Nanobody designs against a DUF2442 domain-containing protein

The target was a DUF2442 domain-containing protein from Eubacteriales.

Target sequence: MVFGRHTMETILKAVTPLLDYRLALTFRNGSSAVVNMERRVRTLRFARLASPQVFSSVKADGDKVVWQDGGMSFGVYFHELLDAMLME

Starting nanobody (VHH), numbered sequentially along the chain: EVQLVESGGGLVQPGGSLRLSCAASGSISNSLAMAWYRQAPGKGRELVAGIYLGRSIIYADSVKGRFTISRDNAKNTLYLQMNSLRPEDTAVYYCAFLKISRSPFRAQTYWGQGTLVTVSS

All structures and outcomes were computed rather than measured, with each effect taken from a comparison of predicted interfaces.

The first design put S31A into CDR1 of the starting nanobody, which served as the incumbent. That nanobody could not be placed reliably on the target, so its Ser31 had no known partners. With S31A, the incumbent was predicted to be roughly matched as a binder. The placement stayed uncertain, and there was no sign that the serine hydroxyl mattered. The substitution was not kept.

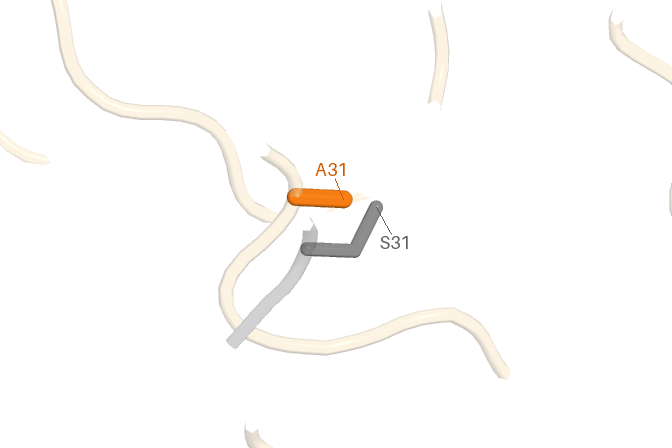
Close-up of S31A, with the old side chain gray and the new one orange; target residues, blue in the close-ups, are too distant to appear here. Here and below, any dashes link polar atoms that lie close in one sampled model; the description keeps to bonds found in a majority of the models.

I58K replaced a branched hydrophobic residue in CDR2, whose contacts were undefined, with a flexible, positively charged one. Predicted binding to the target showed a loss relative to the incumbent. The variant had no dependable position either, so no contact explained the loss, although giving up nonpolar surface was one possible cause.

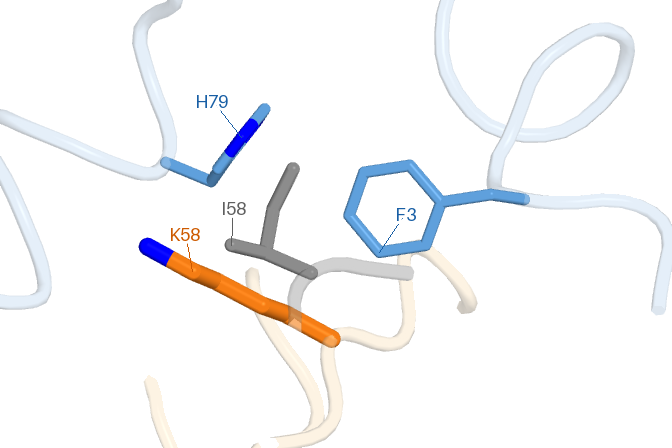
The binder's I58K substitution, with target Phe3 and His79.

A33M lengthened the binder's Ala33 in CDR1, which had no assignable partners, from a methyl group to a long thioether chain. The expected effect on affinity was detrimental. No clear binding mode emerged. Methionine may have needed more room than the site offered, but the structure was too uncertain to show it.

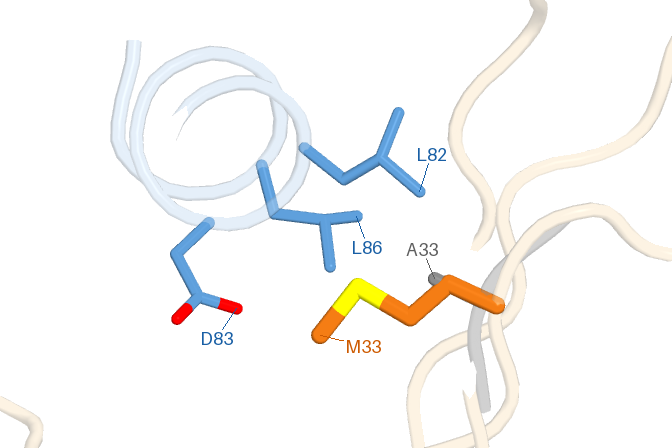
A33M shown with target Leu82, Asp83 and Leu86.

Y52V removed the aromatic ring and hydroxyl of the binder's Tyr52, a CDR2 residue with unresolved contacts, and left a short branched side chain. The prediction left the incumbent as the better binder. Valine offered less surface and no side-chain hydrogen bond, but without a trustworthy complex neither difference could be tied to the result.

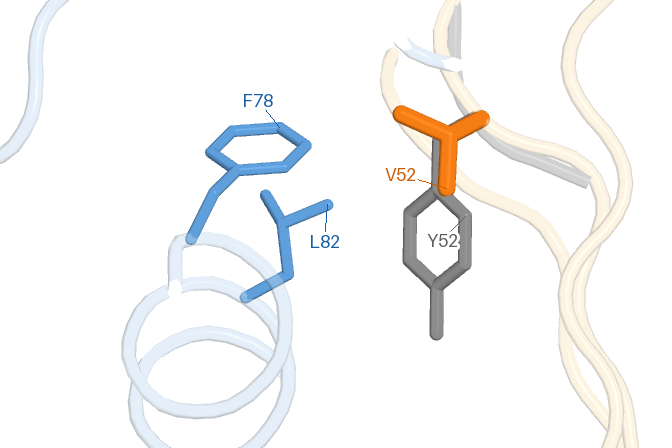
Y52V with target Phe78 and Leu82, the old binder superimposed on the new pose.

T109L exchanged a small polar residue in CDR3 for a larger hydrophobic one. What the binder's Thr109 touched was unknown. When binding was modelled, the result was a loss against the incumbent. The variant's orientation remained in doubt, and the reason for the loss was unclear.

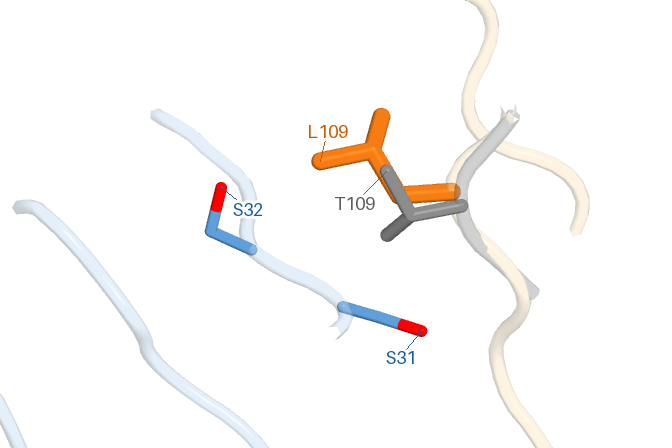
T109L with target Ser31 and Ser32, the old binder overlaid on the new pose.

Y52R put a long, positively charged side chain in place of the CDR2 tyrosine, whose partners were still undetermined. The predicted effect on affinity was unfavorable, and no reliable contacts could be read for the arginine. Since valine had also done worse, the position seemed to prefer some feature of tyrosine that neither replacement supplied.

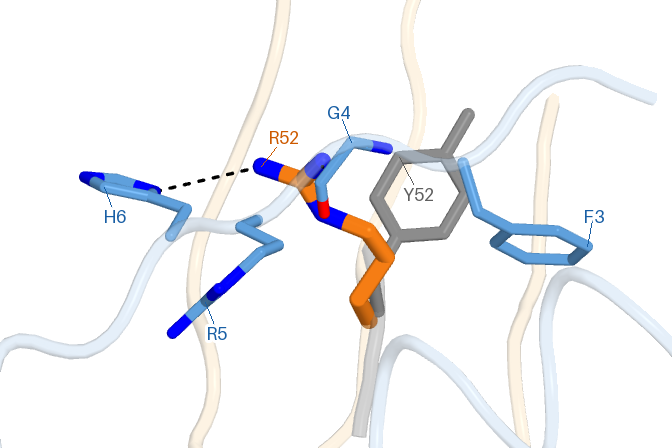
Y52R with target Phe3, Gly4, Arg5 and His6, the old binder superimposed on the new pose.

L98F kept CDR3 position 98 hydrophobic but traded leucine, which had no established contacts, for a flat aromatic ring. Had L98F gone ahead, the incumbent would have been the better binder by prediction. The variant did not settle convincingly on the target, so a mismatch of size or shape was only a guess.

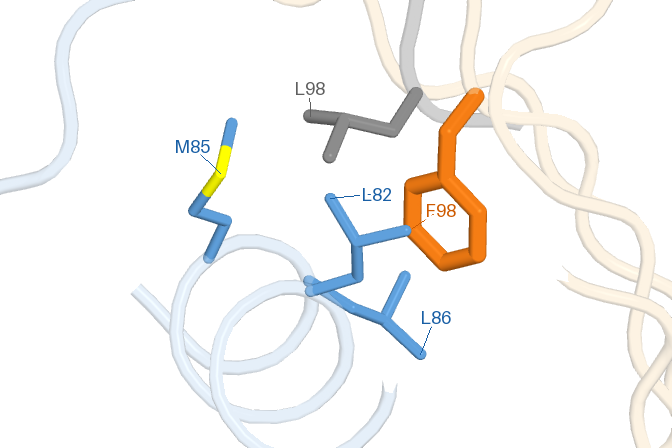
L98F shown with target Leu82, Met85 and Leu86.

A96W placed a bulky indole at the base of CDR3, where the binder's Ala96 had no defined partners. Computed binding fell below that of the incumbent. The complex was again unresolved. So large an increase in volume could have crowded either the interface or the nanobody's own loop, and the starting sequence remained the incumbent.

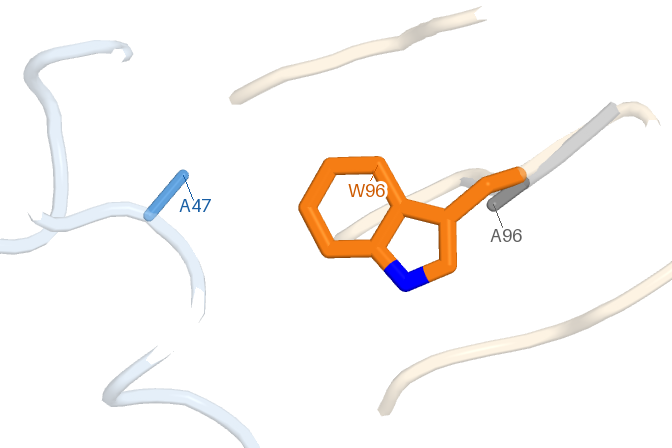
A96W with target Ala47, the old binder overlaid on the new pose.

A33V gave the binder's Ala33 in CDR1, still without known contacts, a compact branched side chain. The expected effect on affinity was beneficial. The nanobody now took a well-defined position, with its Val33 against Leu82 and Leu86, neighbors on one face of a target helix. Valine probably reached this hydrophobic surface better than alanine, without the length and flexibility of methionine. A33V was carried forward, and this design became the incumbent.

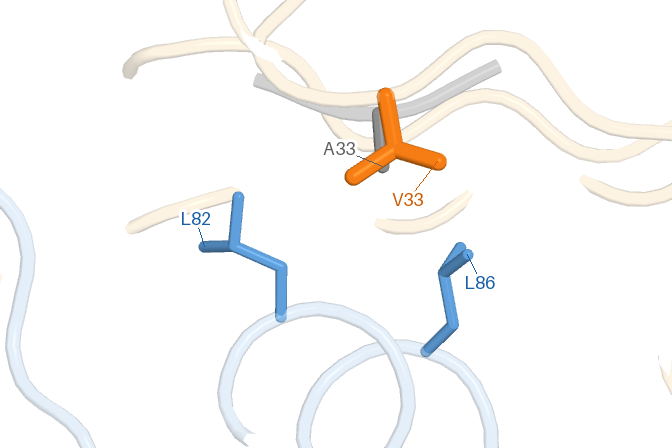
A33V shown with target Leu82 and Leu86.

Y52F removed only the hydroxyl from the binder's Tyr52. In the new incumbent, this tyrosine lay against target His79, Leu82 and Asp83 and formed a hydrogen bond to Asp83. The incumbent was predicted to be by far the better binder. With phenylalanine, the nanobody could no longer be placed with confidence. Because the ring was retained, the likely cause was the missing hydrogen bond between the hydroxyl and the target's carboxylate.

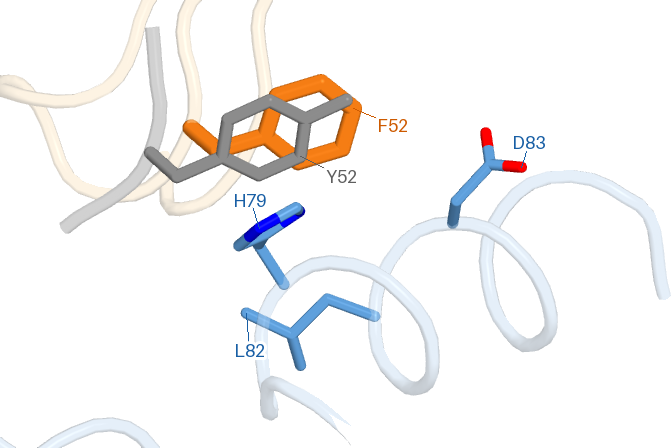
Y52F shown with target His79, Leu82 and Asp83.

P104L replaced a CDR3 proline that made no consistent contact with the target. Predicted binding came out about level with the incumbent. Leucine found no lasting partner either, and elsewhere the binder's Leu53 lost its contact with target Phe27. Position 104 apparently lay outside the interface, where neither proline's rigidity nor leucine's hydrophobic surface made much difference. Proline was retained.

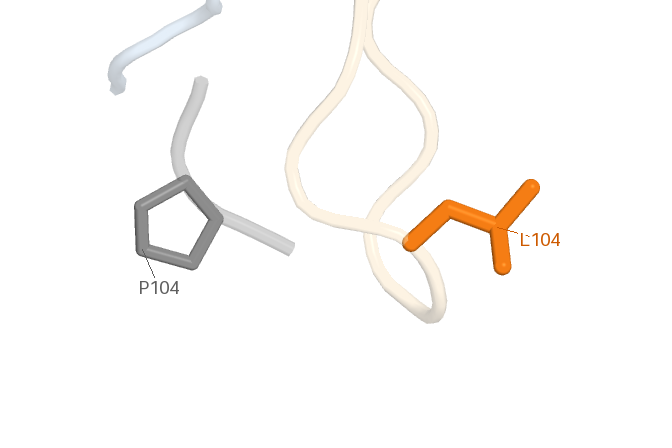
P104L, with the old binder superimposed on the new pose and no target residue near enough to draw.

L98Y introduced a phenol ring where the binder's Leu98 in CDR3 nestled against target Leu82, Met85 and Leu86. The modelled effect on affinity was detrimental, and the binding mode became uncertain. Phenylalanine had also done worse here in the starting sequence, so the hydroxyl alone was unlikely to be responsible. This nonpolar patch of the helix seemed to fit a branched aliphatic side chain better than a larger, rigid ring.

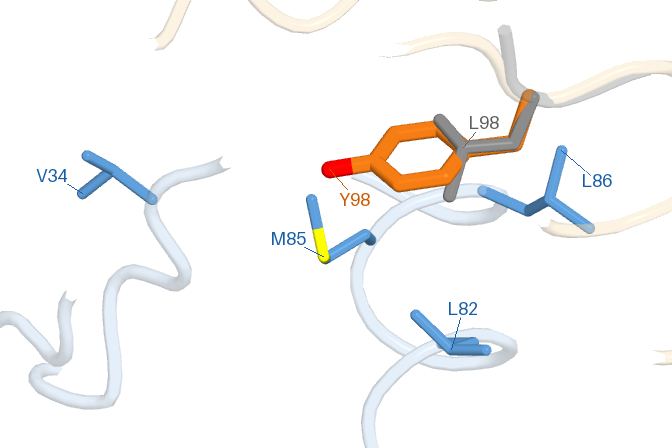
L98Y with target Val34, Leu82, Met85 and Leu86, the variant overlaid on the earlier design's pose.

Y52A cut the binder's Tyr52 back to a methyl group, removing both the ring that met target His79, Leu82 and Asp83 and the hydroxyl that bonded to Asp83. With this substitution, the nanobody was expected to bind far less well than the incumbent. It had no reliable position on the target. Alanine presumably left a gap against the helix as well as depriving the aspartate of its partner.

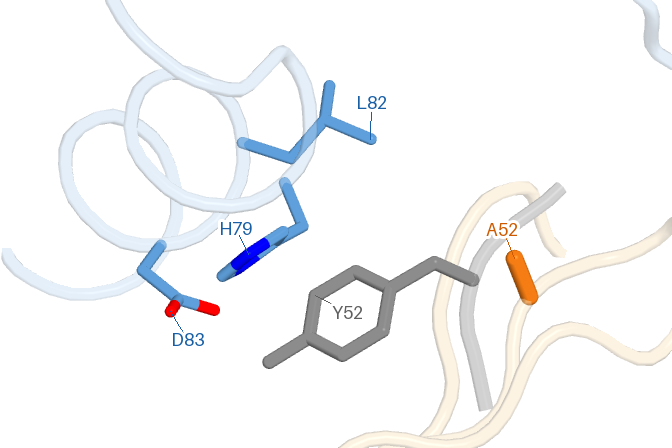
Y52A with target His79, Leu82 and Asp83, the variant superimposed on the earlier design's pose.

F105Y added a hydroxyl to the binder's Phe105, a CDR3 residue that rested against target Val34. Modelled binding was close to parity with the incumbent. The tyrosine only grazed target Ser32, Ala33 and Val34, while the binder's Leu53 picked up a contact with target Ile11. The ring probably sat at the rim of the interface, where a polar group was tolerated but added little. The substitution was not carried forward.

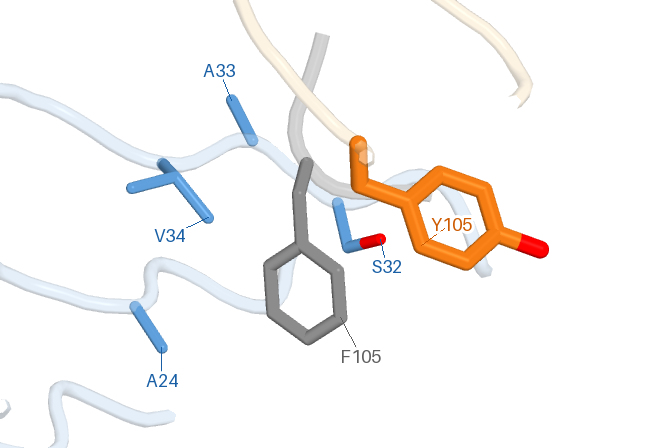
F105Y shown with target Ala24, Ser32, Ala33 and Val34.

Y52M put a flexible nonpolar chain where the binder's Tyr52 lay along the target helix and hydrogen-bonded to Asp83. The predicted effect on affinity was strongly detrimental, and the complex lost its defined arrangement. Methionine kept some hydrophobic bulk but, like phenylalanine and alanine, had no side-chain donor for the aspartate. Together with the earlier valine and arginine results, this suggested that the site needed a hydroxyl held in place by an aromatic ring.

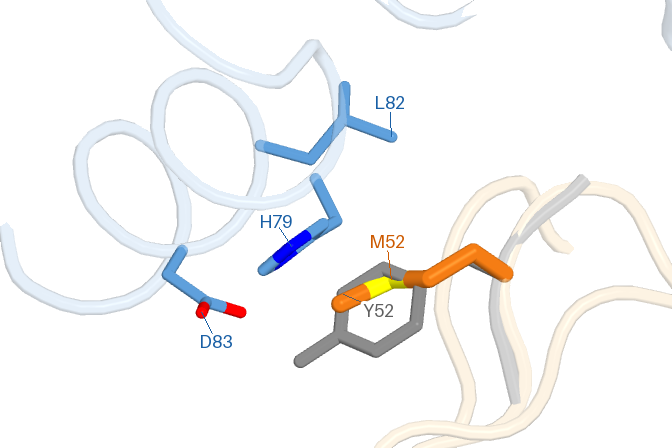
Y52M with target His79, Leu82 and Asp83, the variant overlaid on the earlier design's pose.

R55G removed the side chain of the binder's Arg55 in CDR2, which made only glancing contact with target Glu9 and Ile11. The incumbent was predicted to remain the better binder, and the variant's placement was doubtful. Such light contacts did not readily explain the loss. Arginine may have offered a longer-range attraction to the glutamate, or glycine may have loosened the loop that carried the binder's Tyr52 and Leu53.

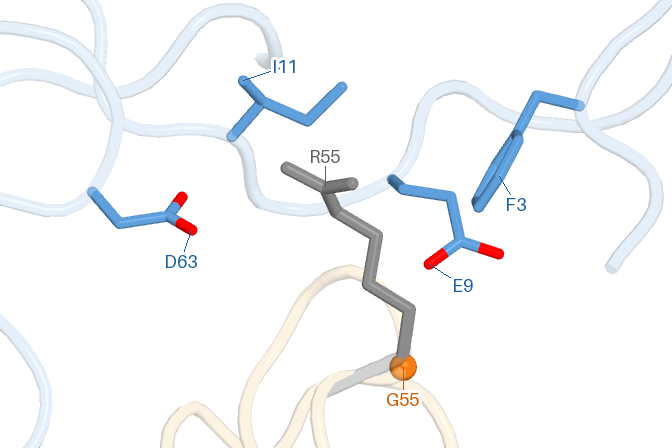
R55G with target Phe3, Glu9, Ile11 and Asp63, the variant superimposed on the earlier design's pose.

L53F enlarged the binder's Leu53 in CDR2, which sat among target Thr10, Phe27, Phe78 and Leu82. The binding prediction showed a loss relative to the incumbent. No dependable contacts could be assigned to the phenylalanine. Leucine had occupied a mostly hydrophobic site where a loop, a strand and a helix of the target met, and a rigid ring was probably too large or too flat for it.

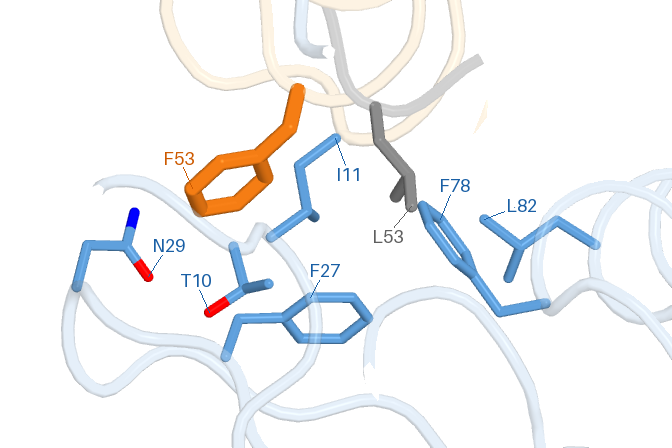
L53F shown with target Thr10, Ile11, Phe27, Asn29, Phe78 and Leu82.

S56R replaced a short CDR2 serine, which had no persistent contact with the target, with a long, positively charged side chain. The expected effect on affinity was strongly beneficial. The binder's Arg56 formed a salt bridge with target Asp63, made a hydrogen bond to the backbone of target Glu9 and lay against target Ile11. Arginine probably suited these loops because it could span a gap that serine could not, offering an aliphatic stem to the isoleucine and a guanidinium tip to the polar groups.

The nanobody also shifted on the target. Its Tyr52 gained contact with target Phe78 and lost Leu82, while its Leu53 gained target Ile11 and lost Thr10, so some of the benefit may have come from this reseating. The design, carrying A33V/S56R, became the incumbent.

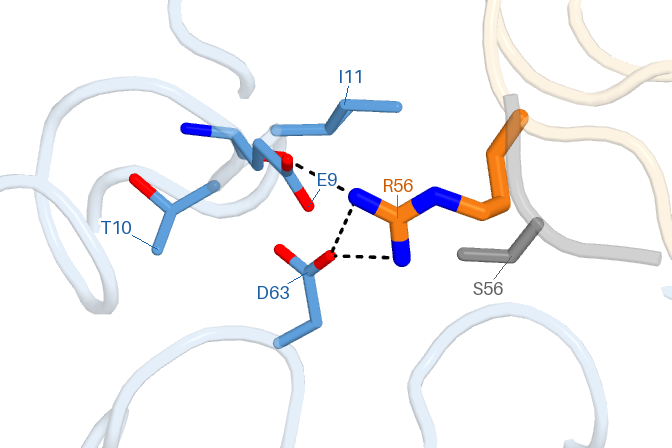
S56R shown with target Glu9, Thr10, Ile11 and Asp63.

I58Y placed an aromatic ring where the binder's Ile58 in CDR2 leaned against target His79. Had I58Y gone ahead, predicted binding would have fallen far below the incumbent's. The tyrosine still touched His79, so the contacts did not explain the size of the loss. Since lysine had also done worse here in the starting sequence, the position seemed to prefer a compact nonpolar side chain. Isoleucine was retained.

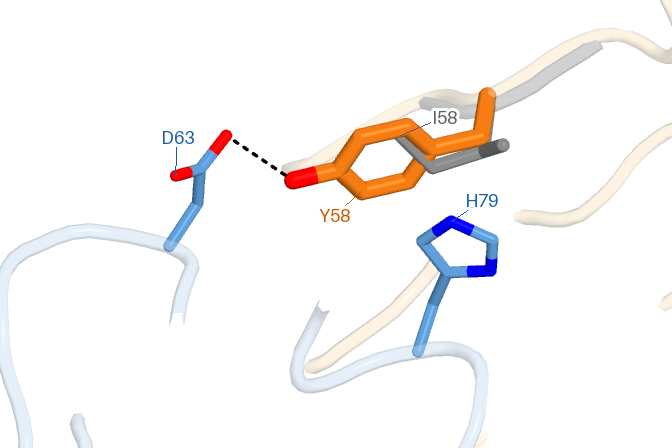
I58Y with target Asp63 and His79, the old binder overlaid on the new pose.

The best design overall was A33V/S56R. It had a confidently modelled interface and was predicted to bind far better than the starting nanobody.

Final sequence: EVQLVESGGGLVQPGGSLRLSCAASGSISNSLVMAWYRQAPGKGRELVAGIYLGRRIIYADSVKGRFTISRDNAKNTLYLQMNSLRPEDTAVYYCAFLKISRSPFRAQTYWGQGTLVTVSS

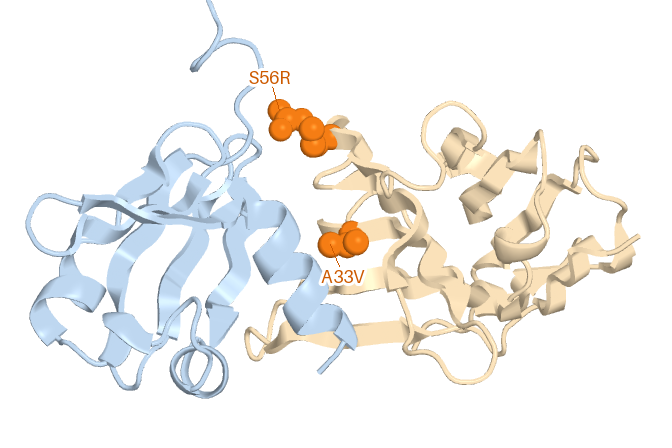
The whole final complex, with the target pale blue, the binder pale orange and the side chains introduced by A33V/S56R as orange spheres.

The predictions favored a binder that covered the hydrophobic face of the target's helical stretch from Phe78 to Met87 with medium-sized aliphatic side chains. In the final design, the binder's Leu32, Val33 and Leu98 converged on target Leu82, with Leu32 also reaching target Phe27. The binder's Leu53 sat among target Ile11, Phe27 and Phe78, and its Ile58 rested on target His79. Farther along, the binder's Ala96 and Thr109 met target Leu86. Framework residues also took part, although none was varied: Tyr37 and Trp111 touched target Leu86 and Met87, Arg45 touched Met87, and Trp111 hydrogen-bonded to the Leu86 backbone.

Beside this nonpolar core, the predictions favored two polar anchors in CDR2: a tyrosine at 52 to hydrogen-bond to target Asp83, and an arginine at 56 to reach target Asp63 and the Glu9 backbone. They disfavored every tested replacement of the binder's Tyr52 and the aromatic residues tried at binder positions 53, 58, 96 and 98, as well as methionine at 33, glycine at 55, lysine at 58 and leucine at 109. The substitutions at 31, 104 and 105 made little difference. Overall, predicted binding was best served by a modest increase in hydrophobic size against the helix and a long charged side chain where the target offered an acidic partner.